Side-chain swaps in a nanobody against the E9imm peptide

A phenylalanine at the end of a helix, with a tryptophan beside it, marks the site where a nanobody was modelled against the E9imm peptide from Actinomycetes. Every complex described here was computed, and every outcome is a prediction rather than a measurement.

Target sequence: MGDIEMSRAEAVALVQRIMDADYDSEDEVDSWLDLLDRALVCPTGHVSGLIFWPPPDRELSADEVVAQALAYRSIAL

Starting nanobody: QLQLVESGGGLVQAGGSMRLSCAASRNIKGLRWGWHRQAPGKQRELVAKIWARYIEYADSVKGRFTISRDNTKNTVYLQMNSLKVEDTAVYYCAAYVFSEGRYYWGQGTQVTVSS

Here is the predicted structure of the unmutated complex.
Amino acid sequence: MGDIEMSRAEAVALVQRIMDADYDSEDEVDSWLDLLDRALVCPTGHVSGLIFWPPPDRELSADEVVAQALAYRSIAL
Amino acid sequence: QLQLVESGGGLVQAGGSMRLSCAASRNIKGLRWGWHRQAPGKQRELVAKIWARYIEYADSVKGRFTISRDNTKNTVYLQMNSLKVEDTAVYYCAAYVFSEGRYYWGQGTQVTVSS
């Protein structure tokens, strides 16, 4: 269980807000990325990495970002 | 629809500097920007990209090139220092719009570095 309670749907919604630029500042984006990493039990910077350095050949949707973050947690733990 | 227009290219001697600009037709908040280049007979390659506070450079340009953006001017820049003949290429700016799931590309600007 992560440090912070967040449902999968809530995580997807937050990633979607980041992708839609539905924020006021970069500090806010950084806080949301930190929150996502902790809630999904990923290393610092993991969620931003999926957005900035996506897998070869494709860009990820918000749902796919969360799905890959959860898959990382299963493998790495 | 997003339109991107590059400018600032031209002829420069090796060791020189040049700054490229990419002007966007609308607000550029939240986009992932990239500069790419294509030399004659080669595949287009990523030079630099920027999103939020994250920046990446190709190994061949690290320490010499700097990407930046000014959201108030809807413009992204590529500062190129210590230019080499090998940097000769057409330079393209690109923007990925997450909400649309698509890339937009500029028409390119020629950079020629003479020895």

Residues are numbered sequentially along each chain, not by an antibody scheme. That phenylalanine, target Phe52, initially touched binder Arg32 in CDR1 and Lys49, Trp51, Tyr54 and Glu56 in CDR2. Acidic target residues, including Glu26, Asp27, Asp30 and Glu59, made up much of the remaining site. Each variant was built on, and compared with, the best design so far, called the parent.

The CDR2 swap E56Y improved the modelled interface. Binder Glu56 had rested against target Phe52 and Trp53 and hydrogen-bonded to the tryptophan. Tyrosine kept both neighbours without that bond, and binder Arg32 gained contact with target Pro54. A ring probably suited this aromatic pair better, and shedding a negative charge may also have helped against an acidic target. This variant became the parent.

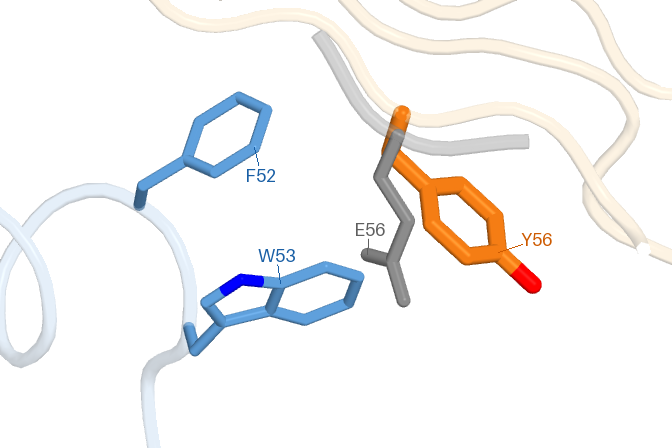
E56Y, with the old side chain in gray, the new one in orange, and target Phe52 and Trp53 in blue. These views use one predicted model apiece and draw its polar contacts as dashes; the description keeps to bonds found in a majority of the models.

Y54R and R102T together improved the modelled interface, and both were carried forward. In CDR2, Arg54 gave up the tyrosine's contact with target Leu33, but still touched Phe52, hydrogen-bonded to Ser48 and added a bond to the backbone of Gly45. Binder Trp51 also reached target Ser48. Position 102 in CDR3 had no lasting contact before or after, so Arg54 seems the likelier contributor, although neither swap was tested alone.

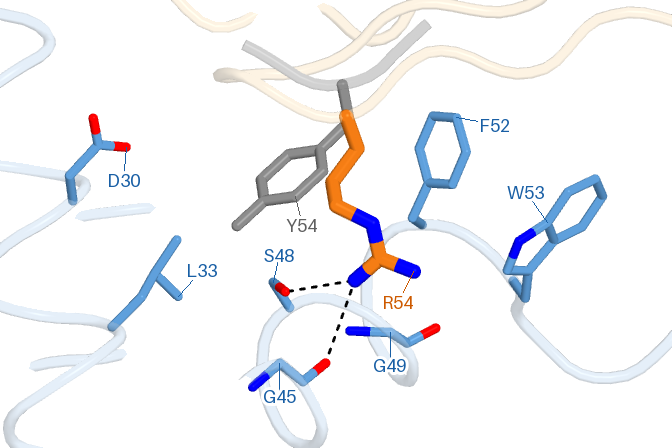
Y54R among target Leu33, Gly45, Ser48 and Phe52.

With Y56L, the modelled interface deteriorated. Leucine still lay against target Phe52 and Trp53, but several other contacts shifted, and binder Arg32 and Trp51 lost touch with target Pro54 and Ser48, respectively. Hydrophobicity alone was apparently not enough, perhaps because a branched side chain cannot offer the broad, flat face of a ring.

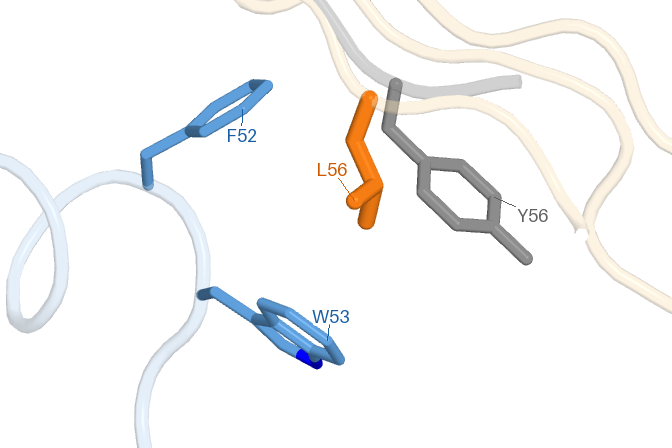
Y56L beside target Phe52 and Trp53.

Y56M also made the modelled interface worse. Methionine reached the same two target aromatics as tyrosine, yet binder Arg32 again parted from target Pro54. Since a flexible nonpolar chain fell short just as a branched one had, the advantage probably lay in tyrosine's shape or aromatic character. Tyr56 stayed.

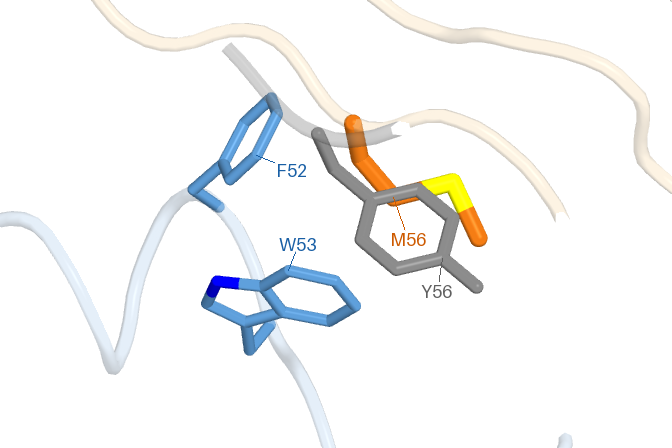
Y56M next to target Phe52 and Trp53.

In CDR1, K29L left the modelled interface about the same. Lysine had touched target Ala21 and Tyr23 and hydrogen-bonded to the Tyr23 backbone. Leucine kept only the packing against Tyr23, while the backbone of binder Gly30 bonded to that residue and binder Arg53 formed a salt bridge with target Asp34. These gains may have offset the losses. The parent retained lysine.

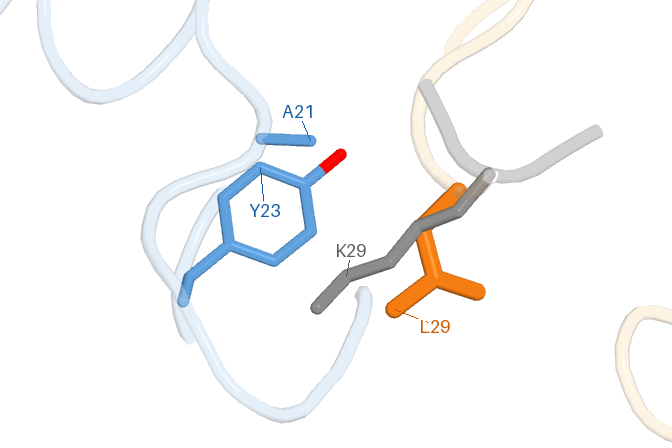
K29L with target Ala21 and Tyr23.

Combining K29G with R54Y caused a large deterioration of the modelled interface. Glycine lost the lysine's hydrogen bond and only grazed target Ala21 and Tyr23. Binder Tyr54 recovered its contact with target Leu33 but lacked the bond to Gly45. Two links to the target backbone thus vanished together, and the cost could not be assigned to either swap alone.

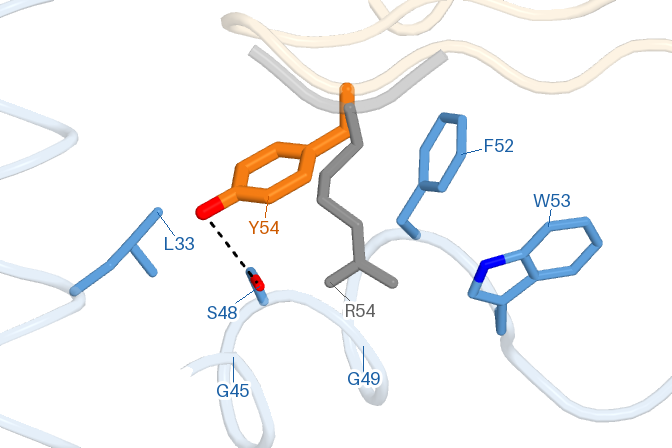
R54Y near target Leu33, Gly45, Ser48 and Phe52.

When R54Y was paired with Y56D, the modelled interface deteriorated. This time binder Tyr54 hydrogen-bonded to neither Gly45 nor Ser48 of the target. Binder Asp56 touched the aromatic pair and bonded to target Trp53, much as the original glutamate had, while binder Lys49 lost contact with that tryptophan. The new bond evidently did not make up for what the two swaps removed.

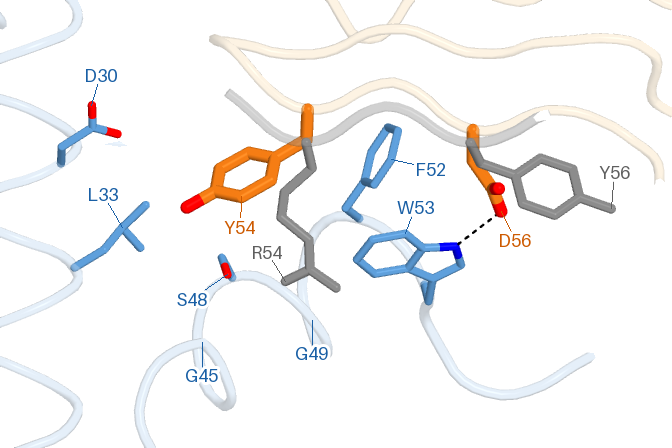
R54Y and Y56D with target Gly45, Ser48, Phe52 and Trp53.

The single CDR2 swap K49W made the modelled interface far worse. Lysine had lain along target Phe52 and Trp53 while donating a hydrogen bond to the Phe52 backbone. Tryptophan preserved the packing but not the bond, and binder Arg32 and Trp51 each lost a contact as well. The position appears to suit a slender side chain with a polar tip, and a bulky ring may have displaced its neighbours.

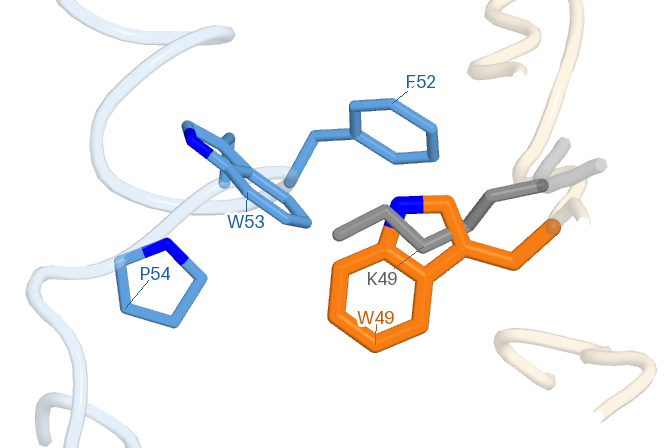
K49W beside target Phe52, Trp53 and Pro54.

After G30N in CDR1, the modelled interface deteriorated. Glycine had scarcely met the target, whereas asparagine touched target Ala21 and hydrogen-bonded to the Ile18 backbone. Binder Ser99 also gained a backbone bond to target Met19. These added contacts do not explain the result, though the loop may favor a conformation that glycine adopts more easily.

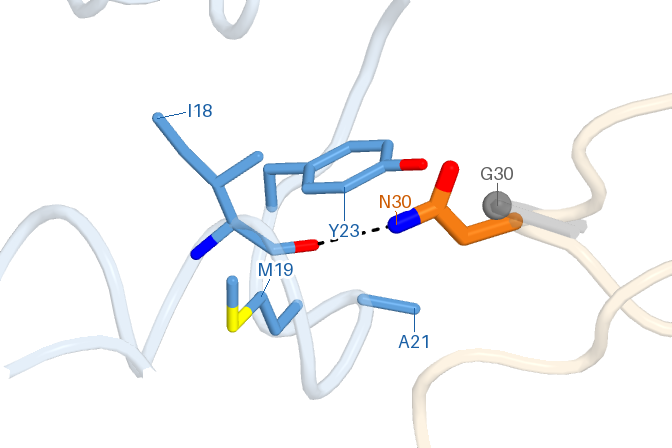
G30N among target Ile18, Met19, Ala21 and Tyr23.

A variant carrying I55Q in CDR2 and S99M in CDR3 showed a steep deterioration of the modelled interface. Position 55 stayed at the margin of the site, and methionine turned serine's glancing approach to target Asp20 into real packing. Elsewhere, binder Arg54 lost its bond to target Gly45, and binder Arg32 and Trp51 lost packing. The damage may have been indirect, with either swap shifting how the loops sat.

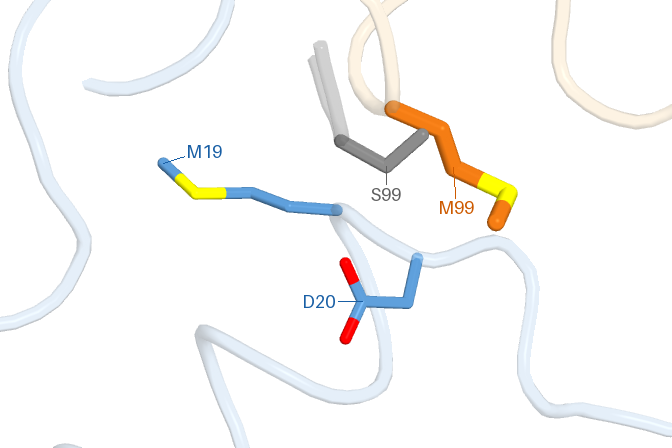
S99M next to target Met19 and Asp20.

With K29R and A52L, the modelled interface improved, and this variant became the parent. Binder Arg29 kept the packing and backbone bond to target Tyr23, though not the contact with Ala21. In CDR2, Ala52 had hardly reached target Glu26, whereas leucine settled against both Glu26 and Val29 of that helix. Filling this space is a plausible source of the gain, but the two swaps were not separated.

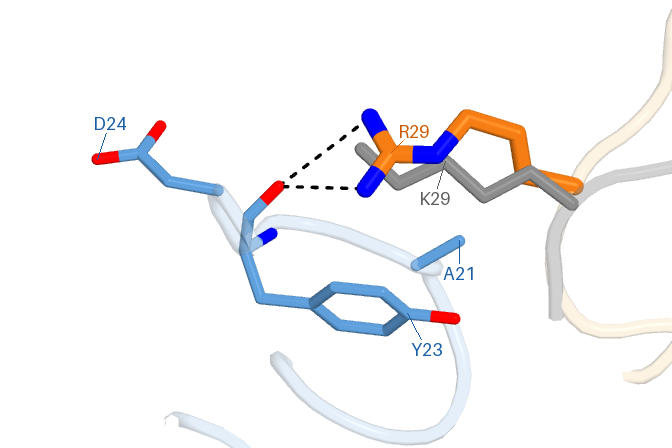
K29R with target Ala21, Tyr23 and Asp24.

R29F together with K49I sharply worsened the modelled interface. Phenylalanine spread across target Tyr23, Ser25 and Glu26, and isoleucine stayed against target Phe52 and Trp53. Neither side chain could donate the hydrogen bond that its predecessor had made to the target backbone. Because leucine had been tolerated at binder position 29 while K49W had been costly, the loss of Lys49 is the stronger suspect.

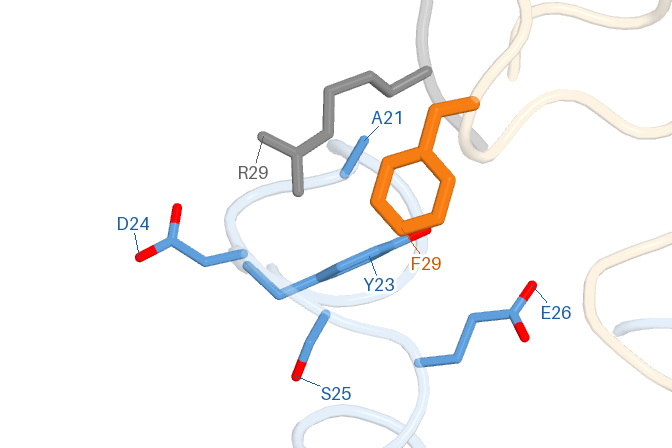
R29F alongside target Tyr23, Ser25 and Glu26.

R32I and Y103D led to a poorer modelled interface. Binder Arg32 had formed a salt bridge with target Glu59, bonded to the Ile51 backbone and touched Phe52 and Pro54. Isoleucine retained only the Phe52 contact. In CDR3, Tyr103 had hydrogen-bonded to the same glutamate, and aspartate put a negative charge beside it instead. Together, the swaps probably turned attraction to target Glu59 into repulsion.

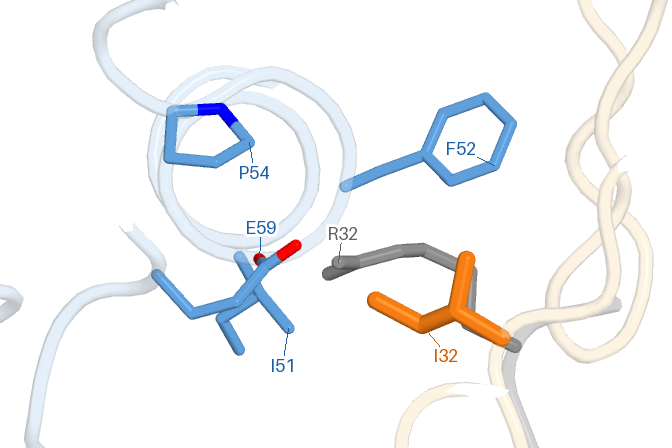
R32I among target Ile51, Phe52, Pro54 and Glu59.

S99I made little difference to the modelled interface. Serine had only brushed target Met19 and Asp20, and isoleucine leaned on Asp20 without altering other contacts. A nonpolar group probably gains little from touching a charged side chain at the rim of a site. The parent kept Ser99.

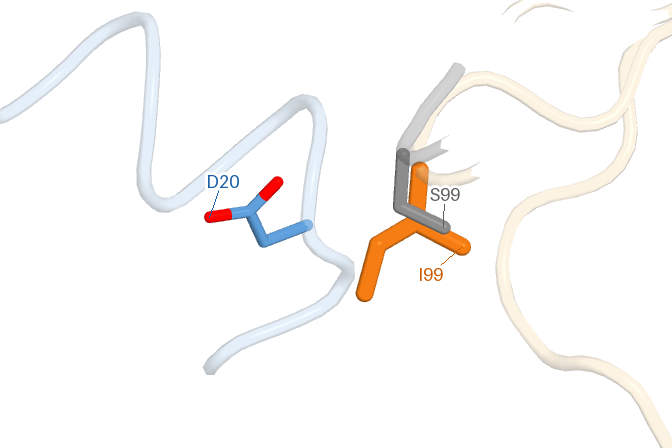
S99I beside target Asp20.

Under the double swap R29G and L52G, the modelled interface deteriorated greatly. Binder position 29 lost its hold on target Tyr23, and position 52 no longer packed against target Glu26 and Val29. Glycine both removes a side chain and loosens the backbone, so either effect could have mattered. Both variants with Gly29 had fared very badly, but each carried another swap.

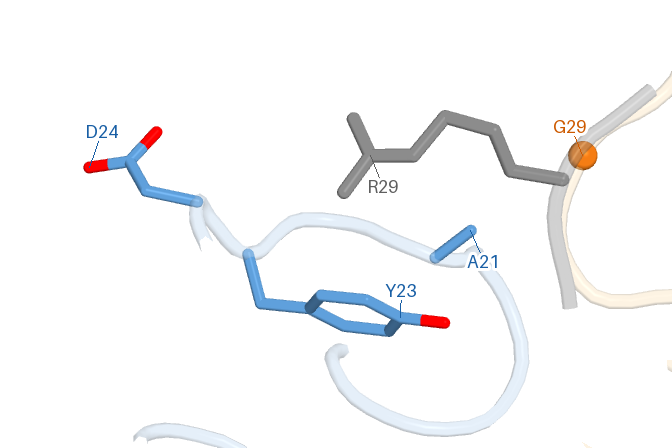
R29G near target Ala21, Tyr23 and Asp24.

R32A with Y56P produced a much worse modelled interface. Alanine still touched target Phe52 but lost arginine's links to Ile51, Pro54 and Glu59. Proline remained against target Phe52 and Trp53, although it has no aromatic face and may have strained the local backbone. Earlier variants suggest that both swaps could have contributed.

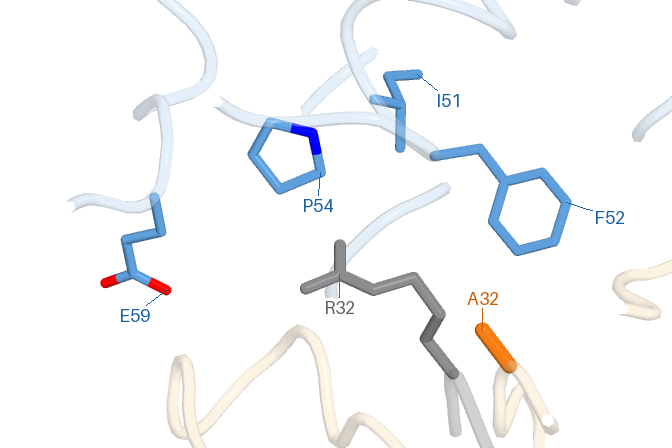
R32A with target Ile51, Phe52, Pro54 and Glu59.

For W51S combined with I55Y, the modelled interface deteriorated severely. The nanobody could not be placed reliably on the target, so no new contacts could be read. In the parent, binder Trp51 had spanned target Ile18, Ser48, Ile51 and Phe52, while binder Ile55 had been peripheral. Removing the large ring from this mostly nonpolar patch is the likelier cause, though an effect of Tyr55 cannot be excluded.

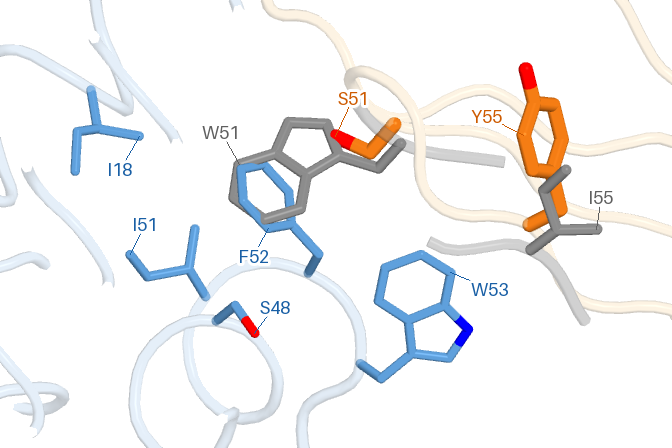
W51S and I55Y with target Ile18, Ser48, Ile51, Phe52 and Trp53.

Two CDR3 swaps, F98L and Y103R, worsened the modelled interface. Phenylalanine had covered target Met19 and Ile51, but leucine reached only Met19. Arginine replaced tyrosine's hydrogen bond and packing at target Glu59 with a salt bridge, and binder Arg32 lost contact with target Pro54. With that glutamate already paired to Arg32, another positive charge may have added too little to repay the lost packing.

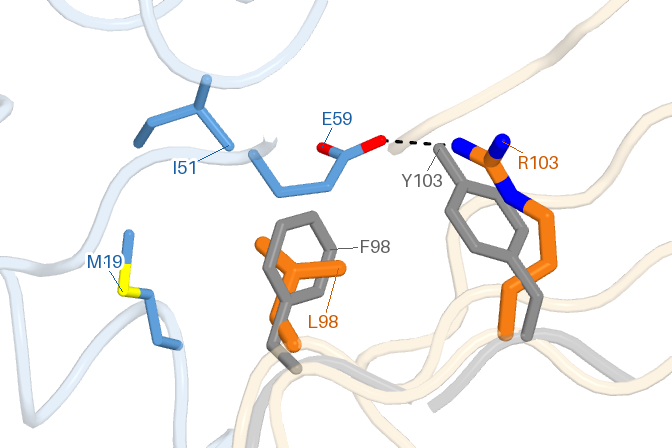
F98L and Y103R beside target Met19, Ile51 and Glu59.

With G30R and Y103F, the modelled interface deteriorated markedly. Unlike glycine, binder Arg30 packed against target Ala21, Tyr23 and Glu26 and formed a salt bridge with the glutamate. However, binder Arg29 and Leu52 lost their packing on Tyr23 and Glu26, respectively, which suggests competition for the same surface. Lacking a hydroxyl, binder Phe103 lost the bond to target Glu59 and nearly all contact with it. Either swap could have been responsible.

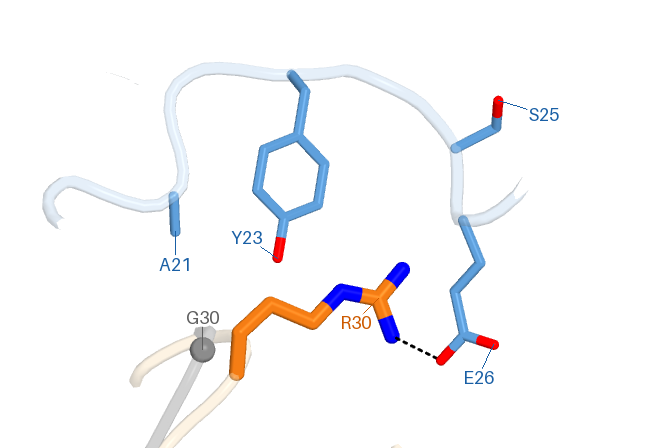
G30R among target Ala21, Tyr23, Ser25 and Glu26.

The best design overall carried K29R, A52L, Y54R, E56Y and R102T. Its modelled interface ranked far above that of the starting nanobody and was predicted with moderate confidence.

Final nanobody: QLQLVESGGGLVQAGGSMRLSCAASRNIRGLRWGWHRQAPGKQRELVAKIWLRRIYYADSVKGRFTISRDNTKNTVYLQMNSLKVEDTAVYYCAAYVFSEGTYYWGQGTQVTVSS

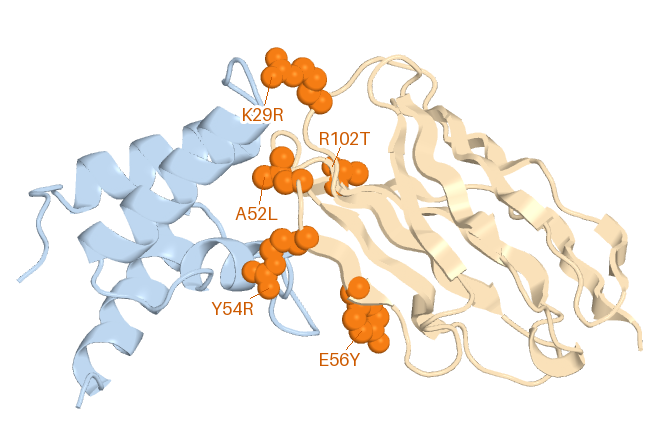
The whole final complex, with the target in pale blue, the binder in pale orange and the side chains that differ from the start as orange spheres.

For this target, the predictions favor a binder that surrounds Phe52 with both aromatic packing and hydrogen bonds to the nearby backbone. Binder Trp51 covered the patch around target Ile18 and Ile51, binder Phe98 extended that cover to target Met19, and binder Tyr56 lay against target Phe52 and Trp53. Long, positively charged donors at binder positions 32, 49 and 54 reached the backbone of target Ile51, Phe52 and Gly45, respectively. Single swaps support Lys49 and Tyr56 most directly, while the other preferences rest on paired swaps.

Around this core, the predictions favor partners for the target's acids: binder Arg32 and Tyr103 for Glu59, binder Arg53 for Asp27 and Asp30, and framework Arg69 for Glu26, although Arg53 and Arg69 were never varied. On the binder they also favor leucine at 52, glycine at 30 and a side chain at 29 long enough to reach target Tyr23. They argue against acidic residues at 56 or 103, aliphatic replacements for Tyr56, bulk in place of Lys49, and shrinking Trp51 or Arg32. Extra contacts at the rim are expected to offer little, especially when they disturb those around target Phe52.